Target, a DUF6593 domain-containing protein from leotiomyceta (possibly a single domain of it): MYNSGPRTLHLYYRDGHDRVEVTDADKSTVLYVCYRTSSKPHQTICRAATRDKPETMVGQVSFHHFKSDIDVHMPLNPGAAMRKTGWTSSACEVTSPAQDGAVWTWKRDGAMTSNLKLVDARGTVLATFDNASWSLKKQGTITVHEWMPPAALLDVMIVTGMGRVEYQRRSQKAHNGALATSAGNRG

Starting design, an 89-residue minibinder: DKLDVVEDFMEDLVEAQGKDVVLEYTIEQLNEDIYRITVYAKKILDIIKTIKKYPFSIVEPFDEPGGNLAYVVYVLVEDTQLNVRLIQV

Here is the predicted structure of the unmutated complex.
């Protein structure tokens, strides 16, 4: 018996949001861990340790306050990149050696939504992200269309997907803050 | 770490201005959530323009004792308020 069709991975916040665990469909087997920090690199994504292998860093993502570039470093996929497609668009093109020249795009899955989809040049959906905005413990889910993608491609999907989600979160959070400019806090 | 937030923001701000625009800055914590950054720079109006690309900020004139053009810019970054004093040199 073989597994086929979509595979849903679950993203859980840990340690007060400093860490995100990516679990398999069982919501318990950890496949990836993302360490979130306040300075660059803002995300460090590792394949989770298993019985036979230690935790392995597969990606780093950095964001910038005054430019929209997203810096992606994937030591096991050198030359992997994610780039915004335009200054008014939130869509991000993904390229890597593992994609054999294909270009994929993370973009919003509809108007007025935090949900995302990863599509190829033909518009075929390769993965989706469904946001769990009502949860304090869960960031959301990534559903991969193919049950068992090659490990290098899954790494790309997870690293760039988590990066695209974090890019969105950083934009939304800046919108909701309030400044404290009372007399004691001025200057 | 909130200081890491401030340093990350300032690194990006300095980089955005180009070479030799920001001459020096210092960081002072006013309370748990608020930092004052004092920046000595050329072209502080361009720096203000850069900061105003950030989603929300407040700009106030600042009476600098030496008579230099000066402003303070209030901006919120990752739940940390930055009071950025810009002093034209």
């Amino acid at each position: 018996m073989y597994n086929s069709g979509p595979r849903t991975l679950h993203l859980y916040y840990r340690d007060g949001h400093d860490r995100v665990e990516v679990t398999d469909a069982d919501k318990s087997t950890v496949l990836y861990v993302c360490y979130r920090t306040s300075s660059k690199p803002h995300q460090t994504i590792c394949r989770a340790a298993t019985r036979d292998k230690p935790e392995t860093m597969v990606g780093q993502v950095s964001f910038h306050h005054f430019k929209s570039d997203i810096d992606v470093h994937m030591p096991l996929n050198p030359g992997a990149a994610m780039r915004k497609t335009g200054w008014t668009s939130s869509a991000c093109e993904v390229t890597s050696p593992a994609q054999d020249g294909a270009v994929w795009t993370w973009k919003r899955d509809g108007a007025m939504t935090s949900n995302l989809k990863l599509v190829d040049a033909r518009g075929t959906v390769l993965a989706t992200f469904d946001n769990a905005s009502w949860s304090l413990k869960k960031q959301g889910t990534i559903t991969v269309h193919e049950w068992m993608p090659p490990a290098a491609l899954l790494d790309v999907m997870i690293v760039t997907g988590m990066g695209r989600v974090e890019y969105q979160r950083r934009s939304q959070k800046a919108h909701n803050g309030a400044l404290a400019t009372s007399a004691g806090n001025r200057g | 770490d909130k200081l890491d937030v401030v340093e990350d923001f300032m690194e990006d701000l300095v980089e955005a201005q180009g070479k030799d625009v920001v001459l020096e800055y210092t960081i002072e914590q006013l309370n748990e959530d608020i930092y004052r950054i004092t920046v000595y720079a050329k072209k502080i109006l361009d720096i203000i323009k850069t900061i105003k690309k950030y989603p929300f900020s407040i700009v106030e004139p600042f009476d600098e004792p030496g008579g230099n053009l000066a402003y303070v810019v209030y901006v919120l970054v990752e739940d940390t308020q930055l009071n950025v004093r810009l002093i034209q040199v």

The site has two parts. The binder's first helix lies against target S39, K40, H42 and the loop bearing H65, F66 and K67. Its strands and loops meet the target's C-terminal stretch, from R169 to G187. All structures and outcomes here are computed predictions, and none comes from an experiment. Each variant is built on and compared with the best design so far, called the incumbent.

The first variant changes D to E at position 8, in the first helix. Binder D8 rests against target S39, forms a salt bridge with K40, and hydrogen-bonds to H42, H65 and the K40 backbone. Predicted affinity is lower, and the starting design stays. The variant cannot be placed reliably on the target. Glutamate keeps the charge, so its extra length probably misaligns the carboxylate.

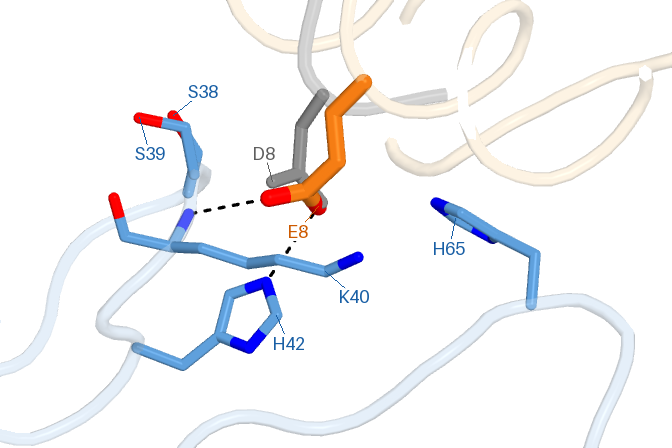
D to E at position 8 near target S39, K40, H42 and H65, with the old side chain gray, the new one orange and target residues blue. These views use one predicted model apiece and draw its polar contacts as dashes; only those that persist from model to model count as bonds in the text.

Next comes Y to K at position 54, a binder loop residue that leans on target H65. The edit is expected to help and joins the incumbent. Binder K54 hydrogen-bonds to target H65 and lies against F66. Lysine seems to suit both, offering a polar tip to one and a hydrocarbon stem to the other.

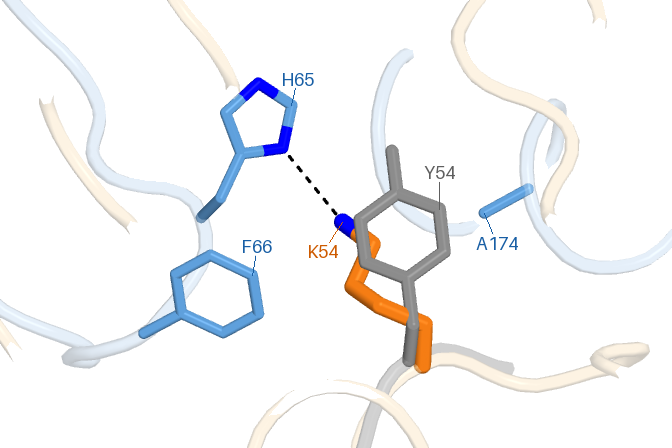
Y to K at position 54, with target H65, F66 and A174.

D to K at position 4 replaces a first-helix residue that only grazes target S38. This variant is far inferior by the score, and its binding mode is uncertain. So slight a contact explains little, though a positive charge near target K40 may be repelled.

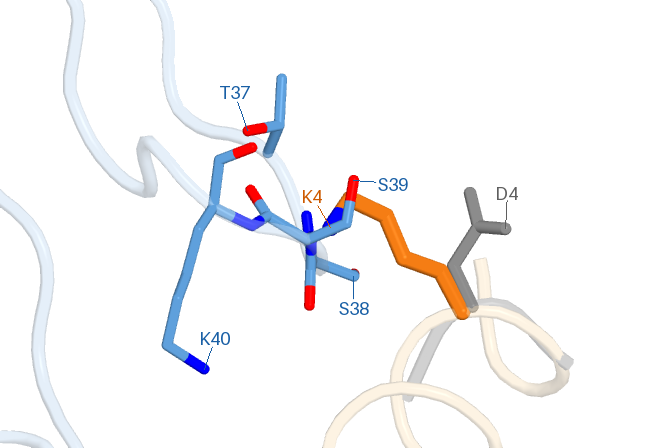
D to K at position 4, overlaid on the incumbent's pose beside target S38, S39 and K40.

D to N at position 8 alters the binder's partner for target S39, K40 and H42. Predicted affinity is much lower. No dependable complex emerges. Asparagine is about the size of aspartate but neutral, which suggests that the salt bridge matters.

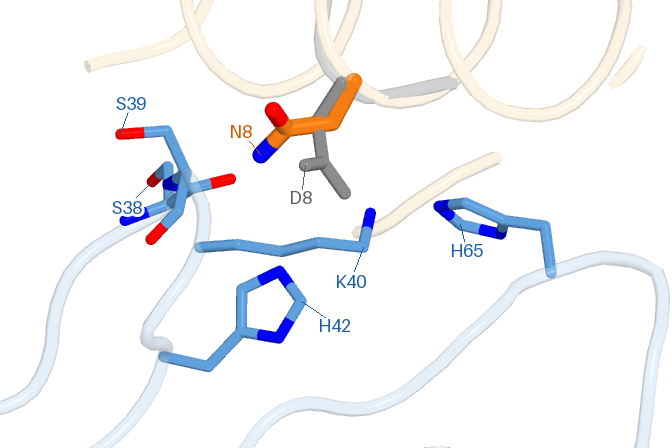
D to N at position 8, overlaid on the incumbent's pose beside target S39, K40 and H42.

In the fifth strand, the edit is Q to I at position 81. The glutamine contacts target L179 and A180 and hydrogen-bonds to the A180 backbone. The change is expected to hurt. Isoleucine merely brushes target N185, while binder N31 and I34 lose their contacts with N185 and binder I58 leaves target L179. The glutamine's hydrogen bond may hold the target's tail in place for these other residues.

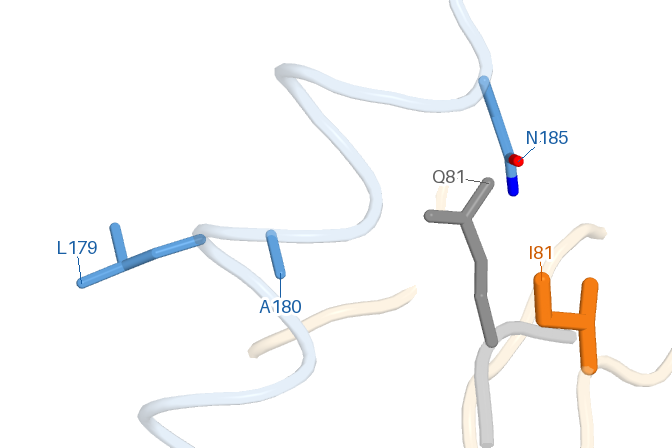
Q to I at position 81, with target L179, A180 and N185.

One variant combines K to H at position 54, V to Y at position 75 and E to W at position 78. Binder K54 engages target H65 and F66, strand residue V75 skims target L179, and loop residue E78 pairs with target R170. The combination is inferior by the score. The histidine bonds to the target H65 backbone but misses F66, the tyrosine grazes target T181, and the tryptophan lies along target R169, R170 and K173. Losing the salt bridge and F66 contact may outweigh the new packing, but no single edit can be blamed.

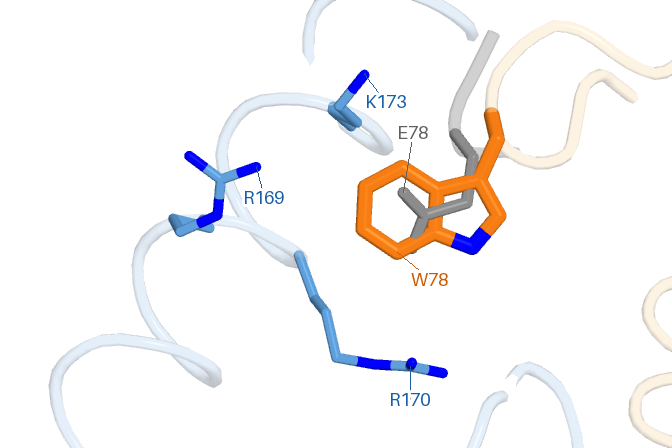
E to W at position 78, with target R169, R170 and K173.

Another groups A to V at position 16, P to Y at position 55 and F to N at position 56. The helical alanine touches target F66, and both loop residues meet target A174 and H175. Together the edits are expected to hurt badly. The binder's placement is unresolved, so crowding at F66 and a reshaped loop are only possibilities.

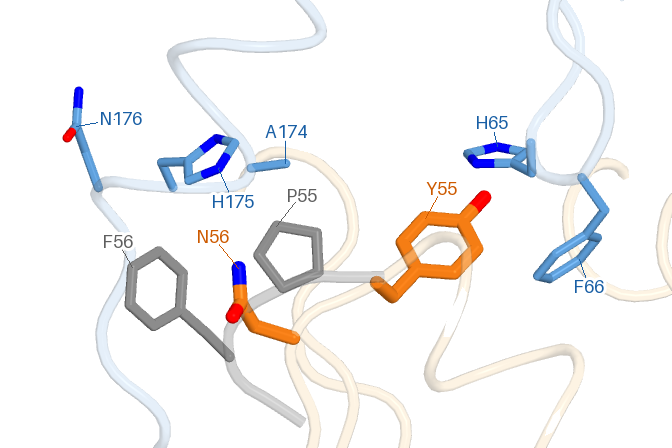
P to Y at position 55 and F to N at position 56, overlaid on the incumbent's pose near target F66, A174 and H175.

L to Y at position 13 changes a first-helix residue that sits against target F66. Predicted affinity falls sharply. There is no trustworthy arrangement to inspect, but the larger, more polar tyrosine may not fit beside the target's ring.

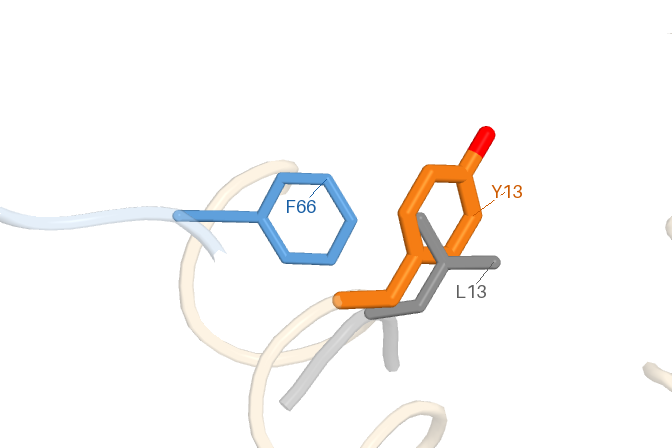
L to Y at position 13, with target F66.

The next variant carries D to S at position 1, D to I at position 8 and F to L at position 56. Binder D1 brushes target S38, D8 holds target S39, K40 and H42, and F56 meets target A174 and H175. By the score it is far inferior, with no clear docking position. Removing the D8 carboxylate is a plausible cause, though the other edits may contribute.

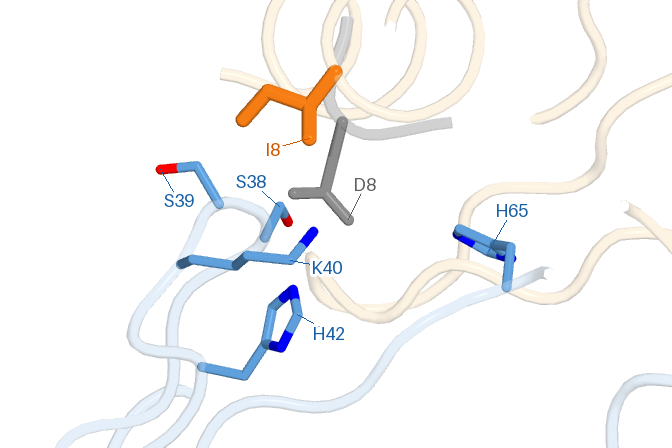
D to I at position 8, overlaid on the incumbent's pose beside target S39, K40 and H42.

D to E at position 8 returns, now alongside binder K54, again lengthening the side chain that meets target S39, K40 and H42. Predicted affinity is much lower. The complex is again uncertain, and charge alone appears insufficient here.

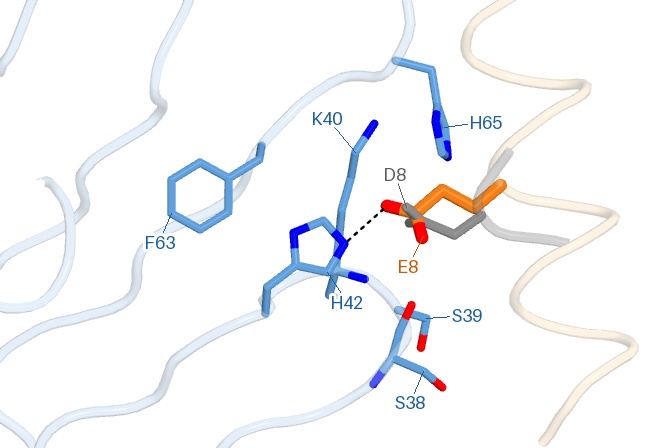
D to E at position 8, with target K40, H42, F63 and H65.

D to G at position 8 removes that same side chain altogether. This is expected to hurt greatly. No reliable pose results. Glycine cannot form the salt bridge to target K40, and it may also loosen the helix.

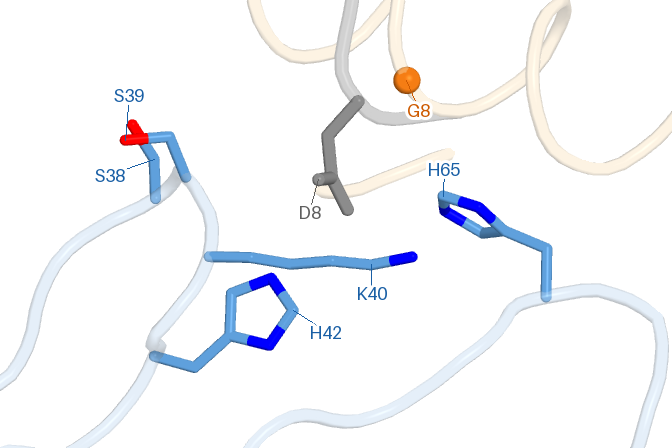
D to G at position 8, with target S39, K40 and H42.

In the first strand, N to K at position 31 replaces a hydrogen-bond partner of target N185. The variant is superior by the score and becomes the incumbent. Lysine keeps that bond, while binder Y74 loses contact with target T181. The contacts do not explain the gain, although a flexible side chain might reach N185 more easily.

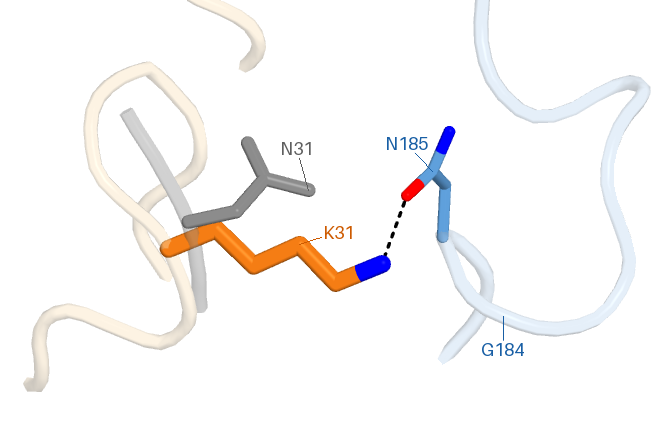
N to K at position 31, with target G184 and N185.

K to H at position 53, K to N at position 54 and V to M at position 77 come together. Binder K53 has no lasting target contact, K54 engages target H65 and F66, and V77 just reaches H65. Predicted affinity is far lower, and the interface is undefined. Asparagine may be too short to replace K54, but its effect is not isolated.

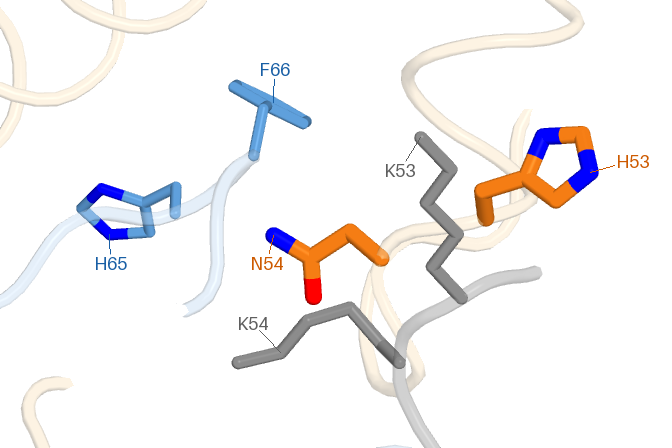
K to H at position 53 and K to N at position 54, with target H65 and F66.

Another set is V to H at position 5, D to L at position 12 and V to L at position 75. The valines lightly touch target S38 and L179, respectively. Binder D12 forms a salt bridge with target K40, bonds to the H65 backbone and nestles against H65 and F66. The set is expected to hurt severely. No credible complex is predicted, perhaps because leucine cannot make the aspartate's polar contacts, though any of the edits could matter.

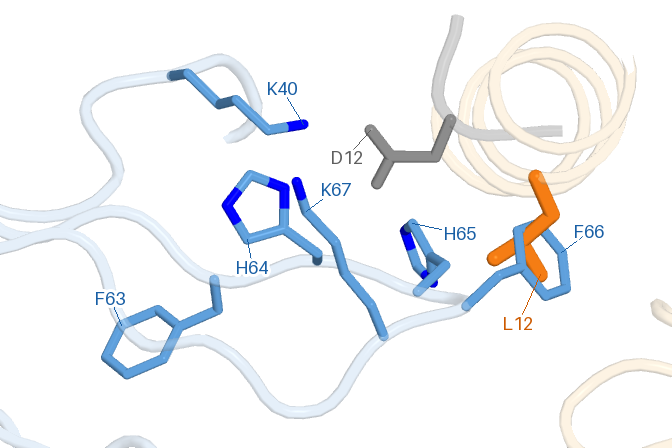
D to L at position 12, overlaid on the incumbent's pose near target K40, H65 and F66.

D to K at position 4 is repeated with binder K31 present, where the aspartate still only grazes target S38. The result is far inferior by the score. The binder shifts, bringing the new lysine against target S39. Some contacts form, but binder D8 loses its salt bridge to target K40 and its bond to H42, and binder K31 releases target N185. This fits the idea that positive charge disturbs the patch around K40.

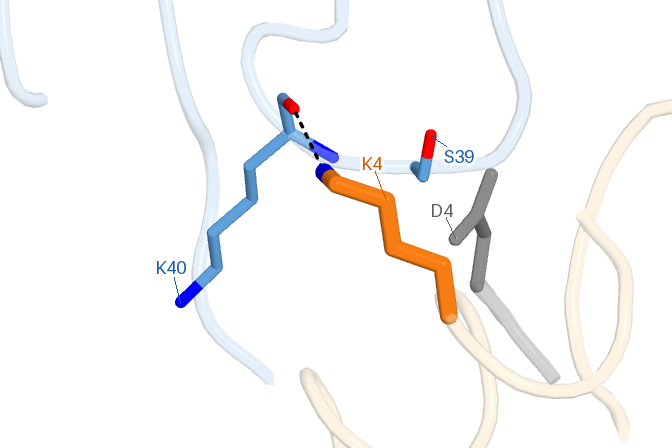
D to K at position 4, with the incumbent overlaid on the new pose beside target S39 and K40.

F to N at position 56 is now made alone, replacing a ring that rests on target A174 and N176. Predicted affinity is higher, and the edit is kept. Asparagine hydrogen-bonds to the target H175 backbone, although binder E78 loses its salt bridge to target R170. Exposed backbone probably suits a small polar partner. The earlier loss with this edit therefore more likely involves the changes at positions 16 and 55.

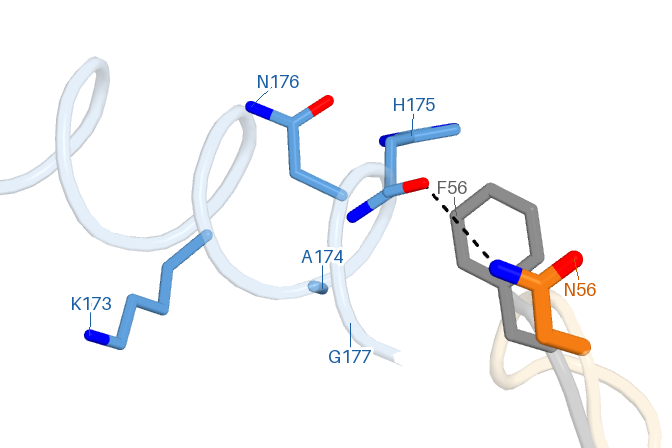
F to N at position 56, with target A174, H175, N176 and G177.

V to S at position 5, I to V at position 58 and R to M at position 85 are made together. Binder V5 skims target S38, while in the strands I58 contacts target L179 and R85 bonds to the target G187 backbone. The variant is superior by the score and takes over as incumbent. Serine and valine keep their predecessors' contacts, and methionine lies against G187. Binder D1 and D8 gain hydrogen bonds to target S38 and the K40 backbone, respectively, and binder L76 reaches target L179. Binder K54 loses its packing against target H65 but keeps the hydrogen bond. The interface may be settling more closely, with no one edit clearly responsible.

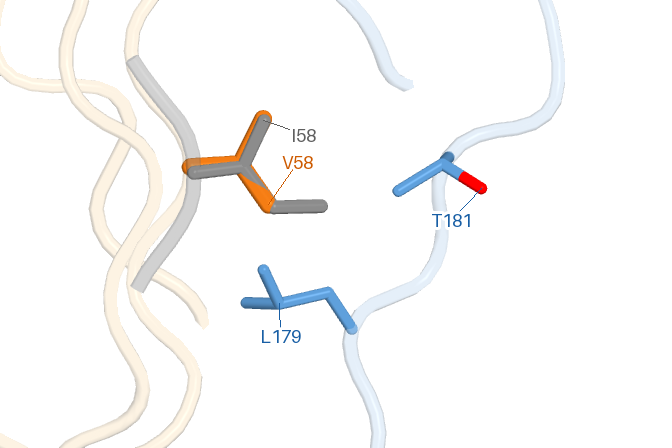
I to V at position 58, with target L179 and T181.

This incumbent is the best design overall, with much higher predicted affinity than the start and a confidently modelled interface. It carries S5, K31, K54, N56, V58 and M85: DKLDSVEDFMEDLVEAQGKDVVLEYTIEQLKEDIYRITVYAKKILDIIKTIKKKPNSVVEPFDEPGGNLAYVVYVLVEDTQLNVMLIQV

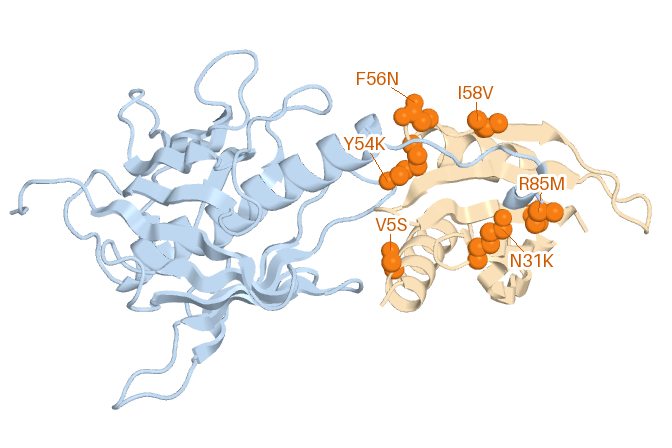
The final complex, with the target pale blue, the binder pale orange and side chains that differ from the start as orange spheres.

Against this target, the predictions favor an acidic first helix, with binder D8 and D12 facing target K40 and binder E15 facing target K67. Position 8 appears to need both the charge and the short reach of aspartate. Target F66 is covered by binder F9, L13, A16 and T50, and by a lysine at position 54 that also bonds to target H65.

Along the target's tail, they favor hydrogen-bonding side chains at binder positions 31 (lysine), 56 (asparagine) and 81 (glutamine). Binder V58, Y74 and L76 supply a hydrophobic surface for target L179, while binder E60, E78 and D79 pair with target R186, R169 and K173, though none of these is tested singly. The predictions argue against replacing D8, or placing lysine at position 4, tyrosine at 13 or isoleucine at 81.